Substitutions in a nanobody against a FlgD/Vpr Ig-like domain-containing protein

Target, a bacterial FlgD/Vpr Ig-like domain-containing protein: MMKPITALLFLMVLFAGCTSSSYPFDQVDTEFTFTYDLPENGVVNVVVLNCYMKNVRTLLTNNYQTAGNYSLTWNLRDEDGKRVPDGLYYIRIILEGNIIDTKLYEVY

Starting nanobody, numbered sequentially rather than by an antibody scheme: QVQLVESGGGLVQVGGSLRLSCVVSGSVSFNGFIGWYRQAPGKRREMVADILIFGVTAYAGSVKGRFTISRDNAKKTSYLQMNNVKPEDTGVYYCRLETPSSYWGQGTQVTVSS

A model of the two together, with the target as the first chain:
Amino acid sequence: MMKPITALLFLMVLFAGCTSSSYPFDQVDTEFTFTYDLPENGVVNVVVLNCYMKNVRTLLTNNYQTAGNYSLTWNLRDEDGKRVPDGLYYIRIILEGNIIDTKLYEVY
Amino acid sequence: QVQLVESGGGLVQVGGSLRLSCVVSGSVSFNGFIGWYRQAPGKRREMVADILIFGVTAYAGSVKGRFTISRDNAKKTSYLQMNNVKPEDTGVYYCRLETPSSYWGQGTQVTVSS
């Protein structure tokens, strides 16, 4: 018999996205900054995906960058400016069409 | 302590196959995503494949269709099946666990010979 999840987790119904049964992830509840390393020069795209691999926000579009370290901010909003549902999100760094890094955050 | 240990590397002939394993141990949840990266001598580290919490995978274009990433959550292990290997697949392969923090293994050498 499954134990009920806490009332807070139950309020994050199946439509709120994917959640884990534990609390081990980096959690964000407001605008935050993340960093990435660019190993070579090129055209960069940075996208935010939900756990179903749907693009909910593009943070950089076809932006040329030189090799180095960068910071970028996400305000937890989708392309329409609406705050995304609570749950797990992936931020993918794409250089010249290739995924070079993925970061994981839990929005709550 | 958290440890990621890669194994299964070695010498493989062009066109051959190799299976890499990454075992995660220590006080960490195996709830994050797993990624595999590689670095050839004189080159920068590049992403090879990752597998997200619910099993969705992504691959670098250079390995798509040839490599398969998988995970066994009960064993806290990820596998990278490398088929039809090419000389450009030579390098040190690292696994990465992304959870509250990023954790890296020490790497395993893969050498593709003709």

All structures and binding effects here were computed, and none was tested experimentally.

Trial 1. With F54N in CDR2, predicted binding suffered. The binder's phenylalanine had rested against target C18 and C51, whereas the asparagine variant could not be placed reliably. The shorter side chain may have given up that packing without reaching a polar partner. The starting design was retained.

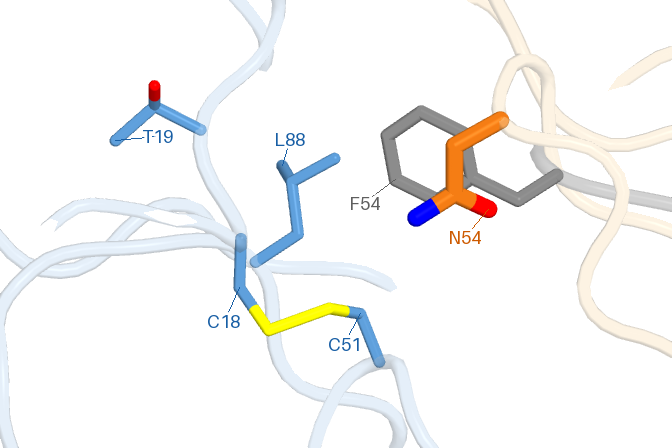
F54N near target C18 and C51, with the old side chain in gray, the new one in orange and target residues in blue. Here and below, any dashes link polar atoms that lie close in one sampled model; the text goes by what most predictions agree on, which may be fewer bonds.

Trial 2. The binder with V56I in CDR2 was predicted to be comparable to the best design so far. Valine had touched target M53, and isoleucine, one carbon larger, also reached target Y52. The extra contact brought no clear benefit, and the substitution was not kept.

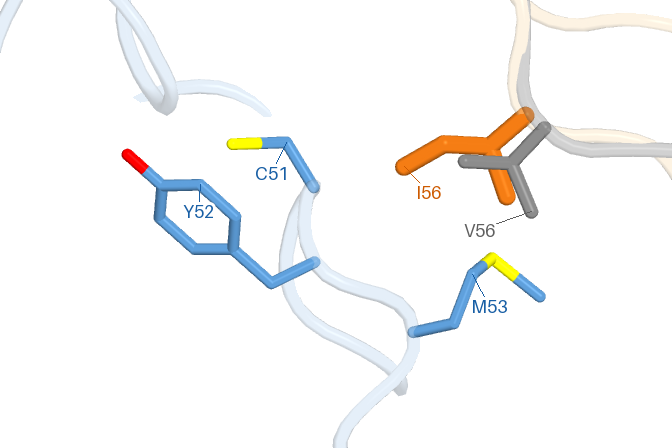
V56I beside target Y52 and M53.

Trial 3. The variant with F33L in CDR1 and E98L in CDR3 was a stronger predicted binder than the best design so far. Binder position 33 moved from target T102, K103 and L104 to target Y90, while position 98, previously against L104 alone, now covered all three. Leucine plausibly suited their nonpolar portions better than a charged glutamate, although the two substitutions could not be credited separately. Binder M47 also gained a backbone-to-backbone hydrogen bond with target I99, and binder F54 lost contact with target C51. Both substitutions were carried forward.

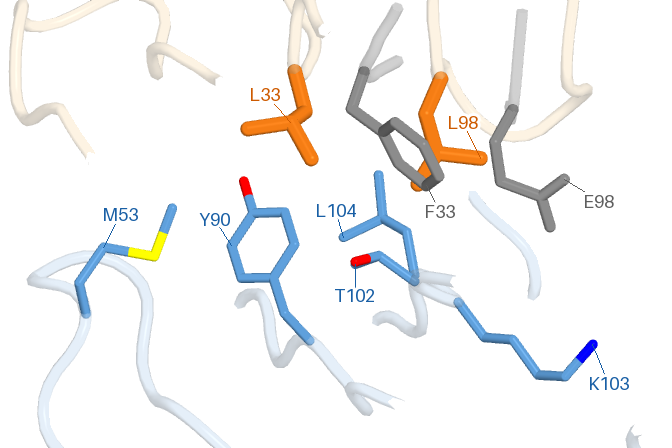
F33L and E98L with target Y90, T102, K103 and L104.

Trial 4. When the binder took on F54Q, the result was a large predicted improvement in binding. By then the phenylalanine only grazed target G17, whereas glutamine hydrogen-bonded to the backbone of target C51. Its extra methylene may have provided the reach that asparagine lacked, though the two were tried in different backgrounds. F54Q was kept.

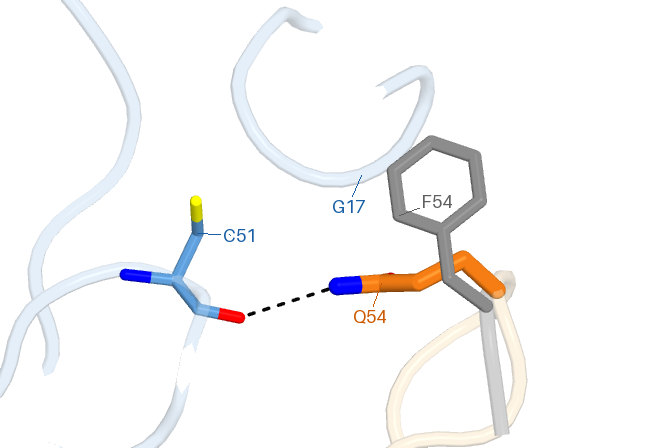
F54Q with target G17 and C51.

Trial 5. As for P100L in CDR3, predicted binding suffered badly. Proline had lain against target F25 and D26; leucine spread across target Y23 through D26 and formed a backbone-to-backbone hydrogen bond with P24. Elsewhere, however, binder R44 lost its hydrogen bond to the backbone of target L95, and binder E46 lost one to target N98. The bulkier residue may have shifted the binder at the framework's expense. Proline stayed.

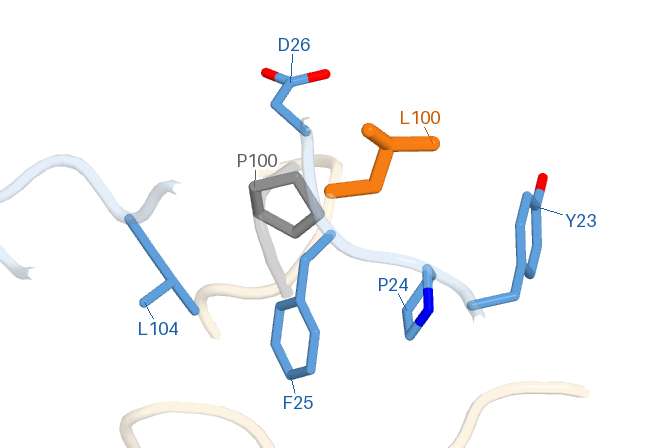
P100L beside target Y23, P24, F25 and D26.

Trial 6. The binder with D50N in CDR2 was predicted to be far weaker than the best design so far. Aspartate had formed a salt bridge with target R92, and the variant had no dependable modeled arrangement. Since asparagine is similar in size but neutral, the charge was probably what mattered. D50N was discarded.

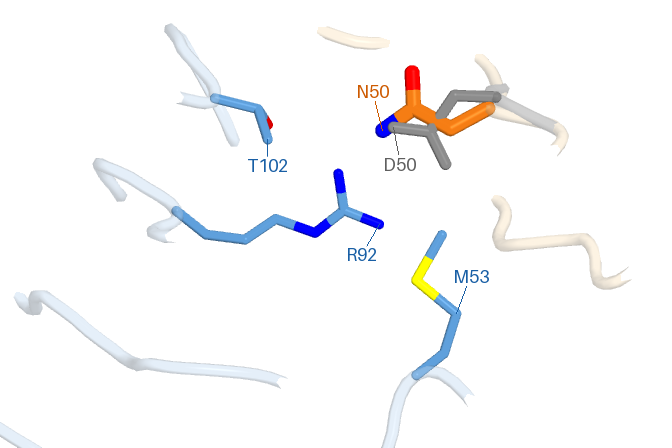
D50N, laid onto the earlier design's pose, near target R92 and T102.

Trial 7. The N31R variant, altered in CDR1, was a much weaker predicted binder than the best design so far. Asparagine had hydrogen-bonded to target S21, which arginine merely brushed. The hydrogen bonds from binder E46 to target N98 and from binder Q54 to target C51 also disappeared, suggesting that the long, charged side chain disturbed the wider fit. It was not kept.

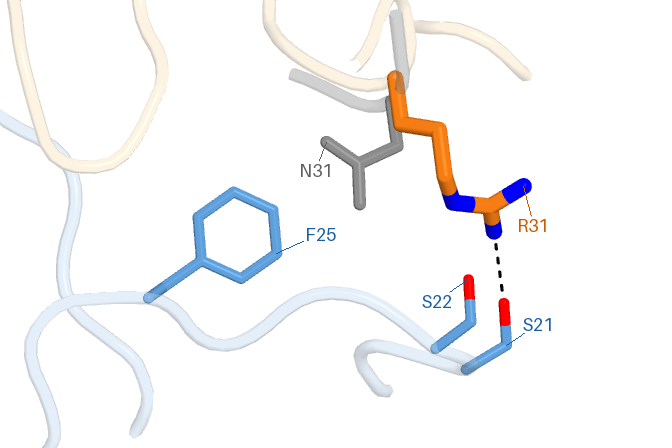
N31R near target S21, S22 and F25.

Trial 8. Giving the binder D50S and V56L together produced a large predicted loss of binding. Binder D50 had paired with target R92, and binder V56 had lain against target Y52 and M53; the variant's contacts could not be assigned with confidence. Given trial 6, removing the charge could have been enough, leaving the effect of leucine unknown. Neither was kept.

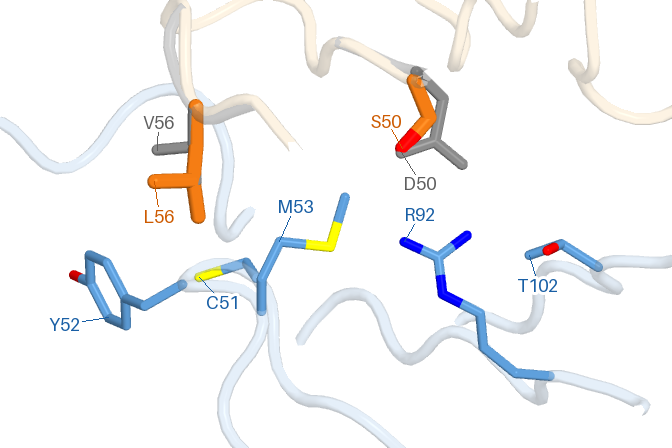
D50S and V56L, laid onto the earlier design's pose, near target Y52, M53 and R92.

Trial 9. With D50I and the CDR3 substitution R96K, predicted binding fell sharply. Isoleucine could not replace the salt bridge to target R92. Binder R96 had made both a salt bridge with target D101 and a hydrogen bond to the backbone of target T102. The variant's placement was uncertain and the two effects were inseparable, so both original residues stayed.

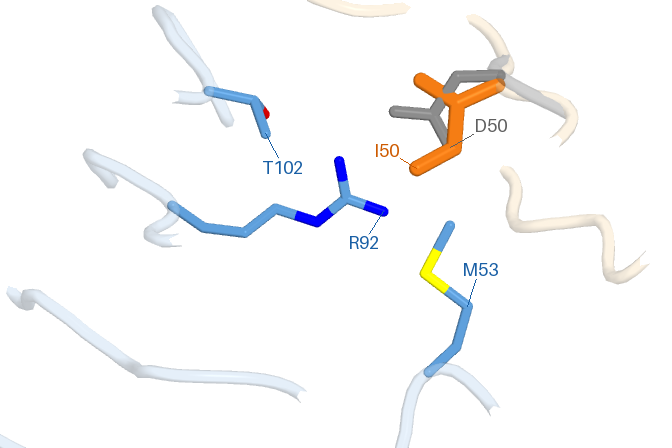
D50I, laid onto the earlier design's pose, near target M53, R92 and T102.

Trial 10. The binder with G32D in CDR1 and R96K was predicted to be much weaker than the best design so far. The glycine had been in slight contact with target F25, and again no reliable arrangement emerged. Aspartate may have crowded that spot, or lysine, despite its charge, may have failed to bridge target D101 and T102 as arginine's broad guanidinium group could. Both were dropped.

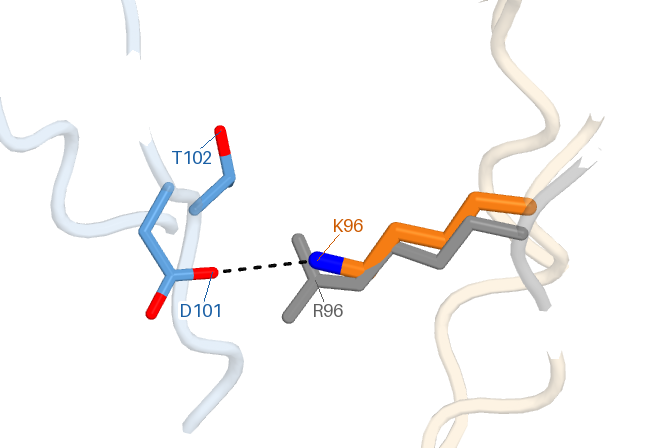
R96K beside target D101 and T102.

Trial 11. The variant with S29Q in CDR1 and L98Y was a far weaker predicted binder than the best design so far. Serine had no consistent contact, while glutamine hydrogen-bonded to target S22. Tyrosine kept leucine's packing with target K103 and L104 and bonded to the L104 backbone, but left T102. Binder L52 also lost target M53, and binder Q54 lost its bond to target C51. The new bonds apparently did not make up for these losses, and neither substitution was kept.

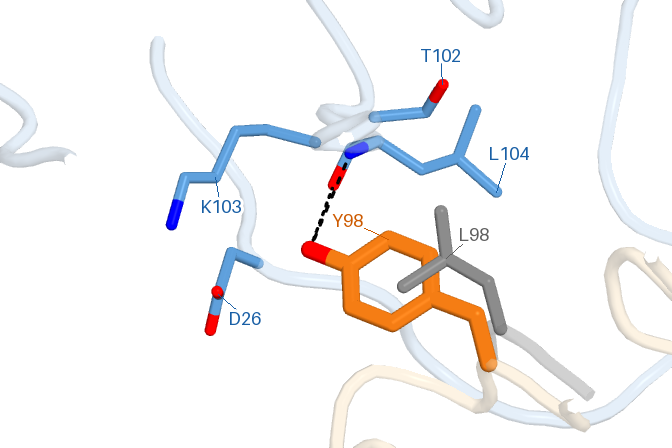
L98Y with target T102, K103 and L104.

Trial 12. When the binder took on A58D in CDR2, the result was a predicted improvement in binding. Alanine had made only glancing contact with target M53 and R92, whereas aspartate formed a salt bridge with R92. That arginine, already paired with binder D50, seemed to welcome a second acidic partner. A58D was carried forward.

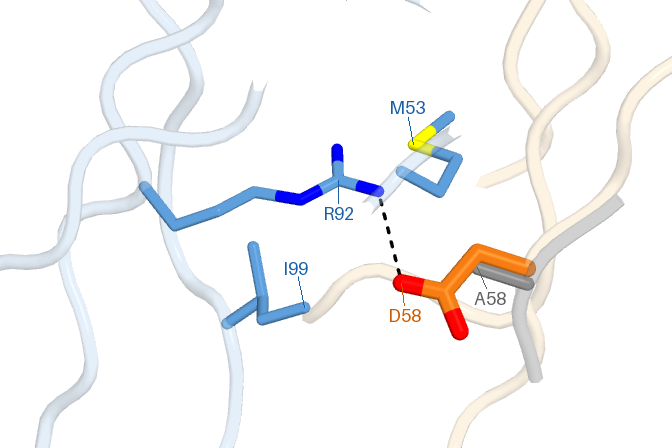
A58D with target M53, R92 and I99.

Trial 13. With V56I and P100S together, predicted binding improved. Isoleucine touched target Y52 and M53, as valine had in this background. Serine kept proline's contact with target F25 but not D26, and binder T99 newly settled against F25. Replacing the rigid proline with a small residue may have let CDR3 adjust. V56I alone had made little difference in the starting design, but P100S was never tried alone, so the gain belonged to the pair. Both were kept.

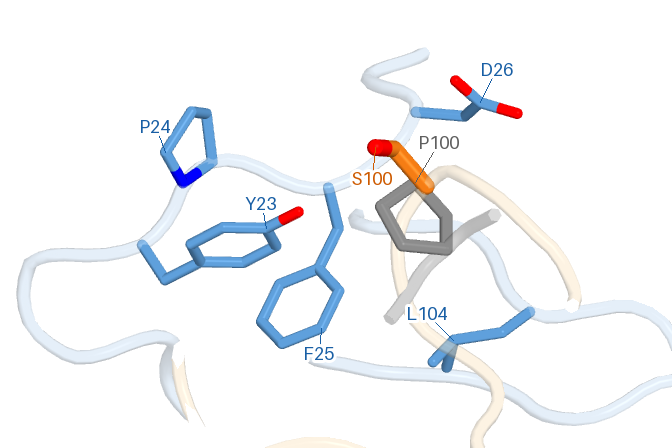
P100S near target P24, F25 and D26.

Trial 14. The binder with N31V was predicted to be on a par with the best design so far. Asparagine by then rested against target Y23, while valine only skimmed target Y23 and F25. The earlier hydrogen bond to target S21 was already absent, which may explain why a small nonpolar residue was tolerated. Asparagine stayed.

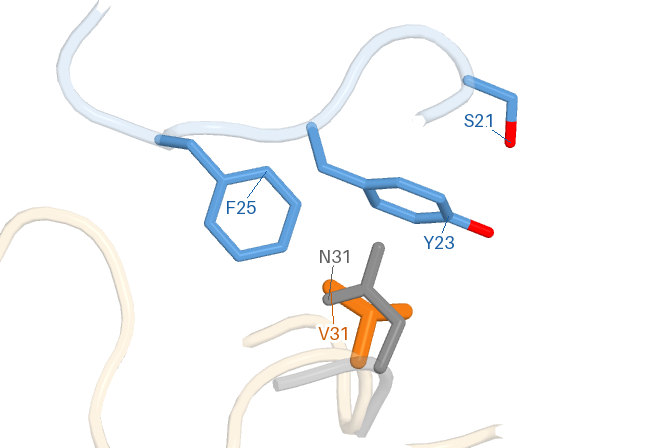
N31V near target S21, Y23 and F25.

Trial 15. The R96N variant was a much weaker predicted binder than the best design so far. Arginine's salt bridge to target D101 and hydrogen bond to target T102 gave way to no lasting contact, and binder E46 lost its bond to target N98. Asparagine presumably lacked both the charge and the reach, and it was rejected.

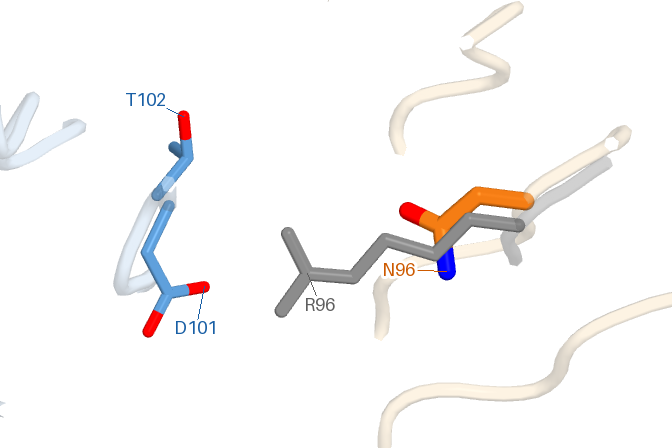
R96N with target D101 and T102.

Trial 16. Giving the binder N31L and D50N led to a large predicted loss of binding. Leucine preserved the contact with target Y23, but asparagine at binder position 50 gave up target R92 and only grazed T102. Binder R44 also lost packing with target E40, and binder E46 parted from target N98. As in trial 6, the missing charge was the likely cause, and binder D58 did not compensate. Neither substitution was kept.

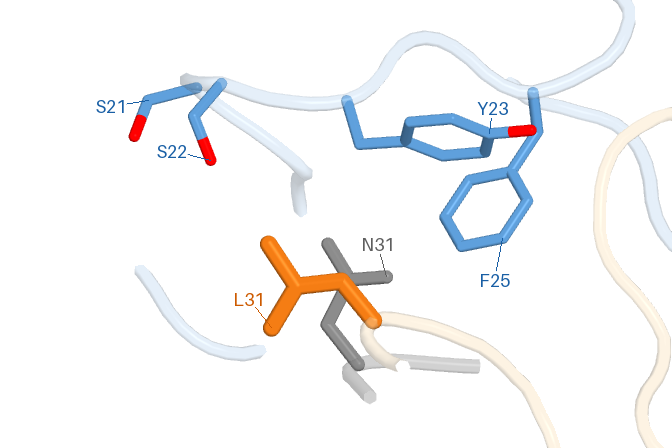
N31L near target S21, Y23 and F25.

Trial 17. With I56W and the CDR3 substitution T99W, predicted binding dropped steeply. Tryptophan at binder position 56 kept target Y52 but lost M53, while at position 99 it lay against target F25 just as threonine had. Binder S29 also lost contact with target Y23. The large rings reached no new partners and may have crowded the interface, though neither could be blamed alone. Both were discarded.

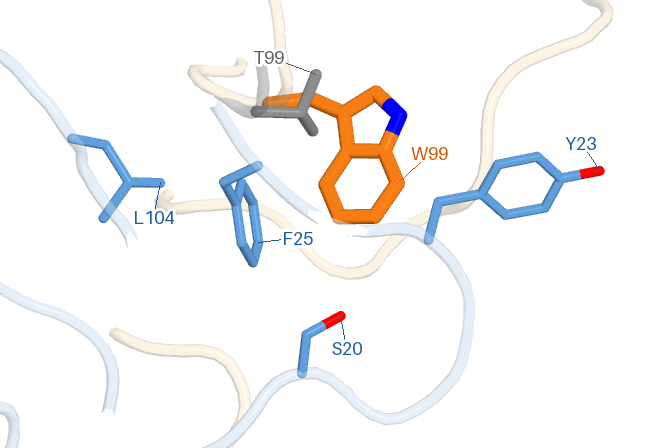
T99W near target Y23, F25 and L104.

The best design overall came from trial 13 and carried F33L, F54Q, V56I, A58D, E98L and P100S. It had a confidently modeled interface and was predicted to bind far better than the starting design.

Final sequence: QVQLVESGGGLVQVGGSLRLSCVVSGSVSFNGLIGWYRQAPGKRREMVADILIQGITDYAGSVKGRFTISRDNAKKTSYLQMNNVKPEDTGVYYCRLLTSSSYWGQGTQVTVSS

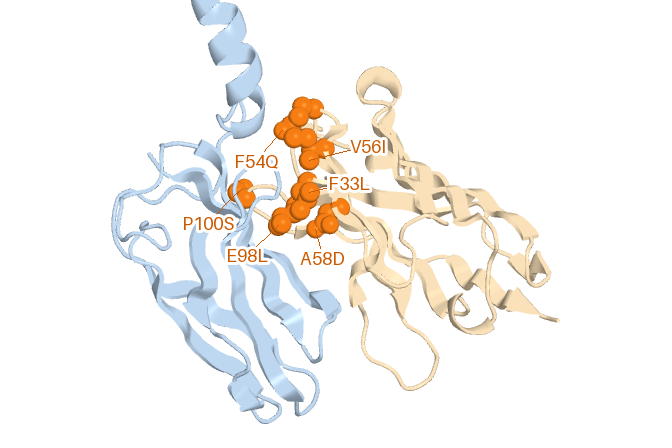
The final complex, with the target in pale blue, the binder in pale orange and side chains that differ from the start as orange spheres.

The predictions favored charged partners for two residues on the target's strands. Target R92 was best served by aspartates at binder positions 50 and 58, and target D101 by arginine at binder position 96, which also bonded to the target's T102 backbone. Every variant that replaced binder D50 or R96 fared far worse, although R96K was tried only alongside other substitutions.

Around these pairs, the models favored medium-sized aliphatic side chains: binder L33 on target Y90, binder L52 on target C51, M53 and Y90, binder I56 on target Y52 and M53, and binder L98 along target T102 to L104. Glutamine was preferred at binder position 54, where it reached the backbone of target C51. The framework contributed too, with binder R44 engaging target E40 and L95, binder E46 bonding to target N98, and binder M47 pairing its backbone with target I99.

At the target loop bearing Y23 and F25, the predictions favored compact residues: binder S29, N31 (or valine), T99 and S100. They argued against arginine at binder position 31 and leucine at 100, and less directly against large aromatic rings at 56, 98 and 99. New local contacts did not improve predicted binding in the variants that gave up the hydrogen bonds made by binder R44, E46 or Q54.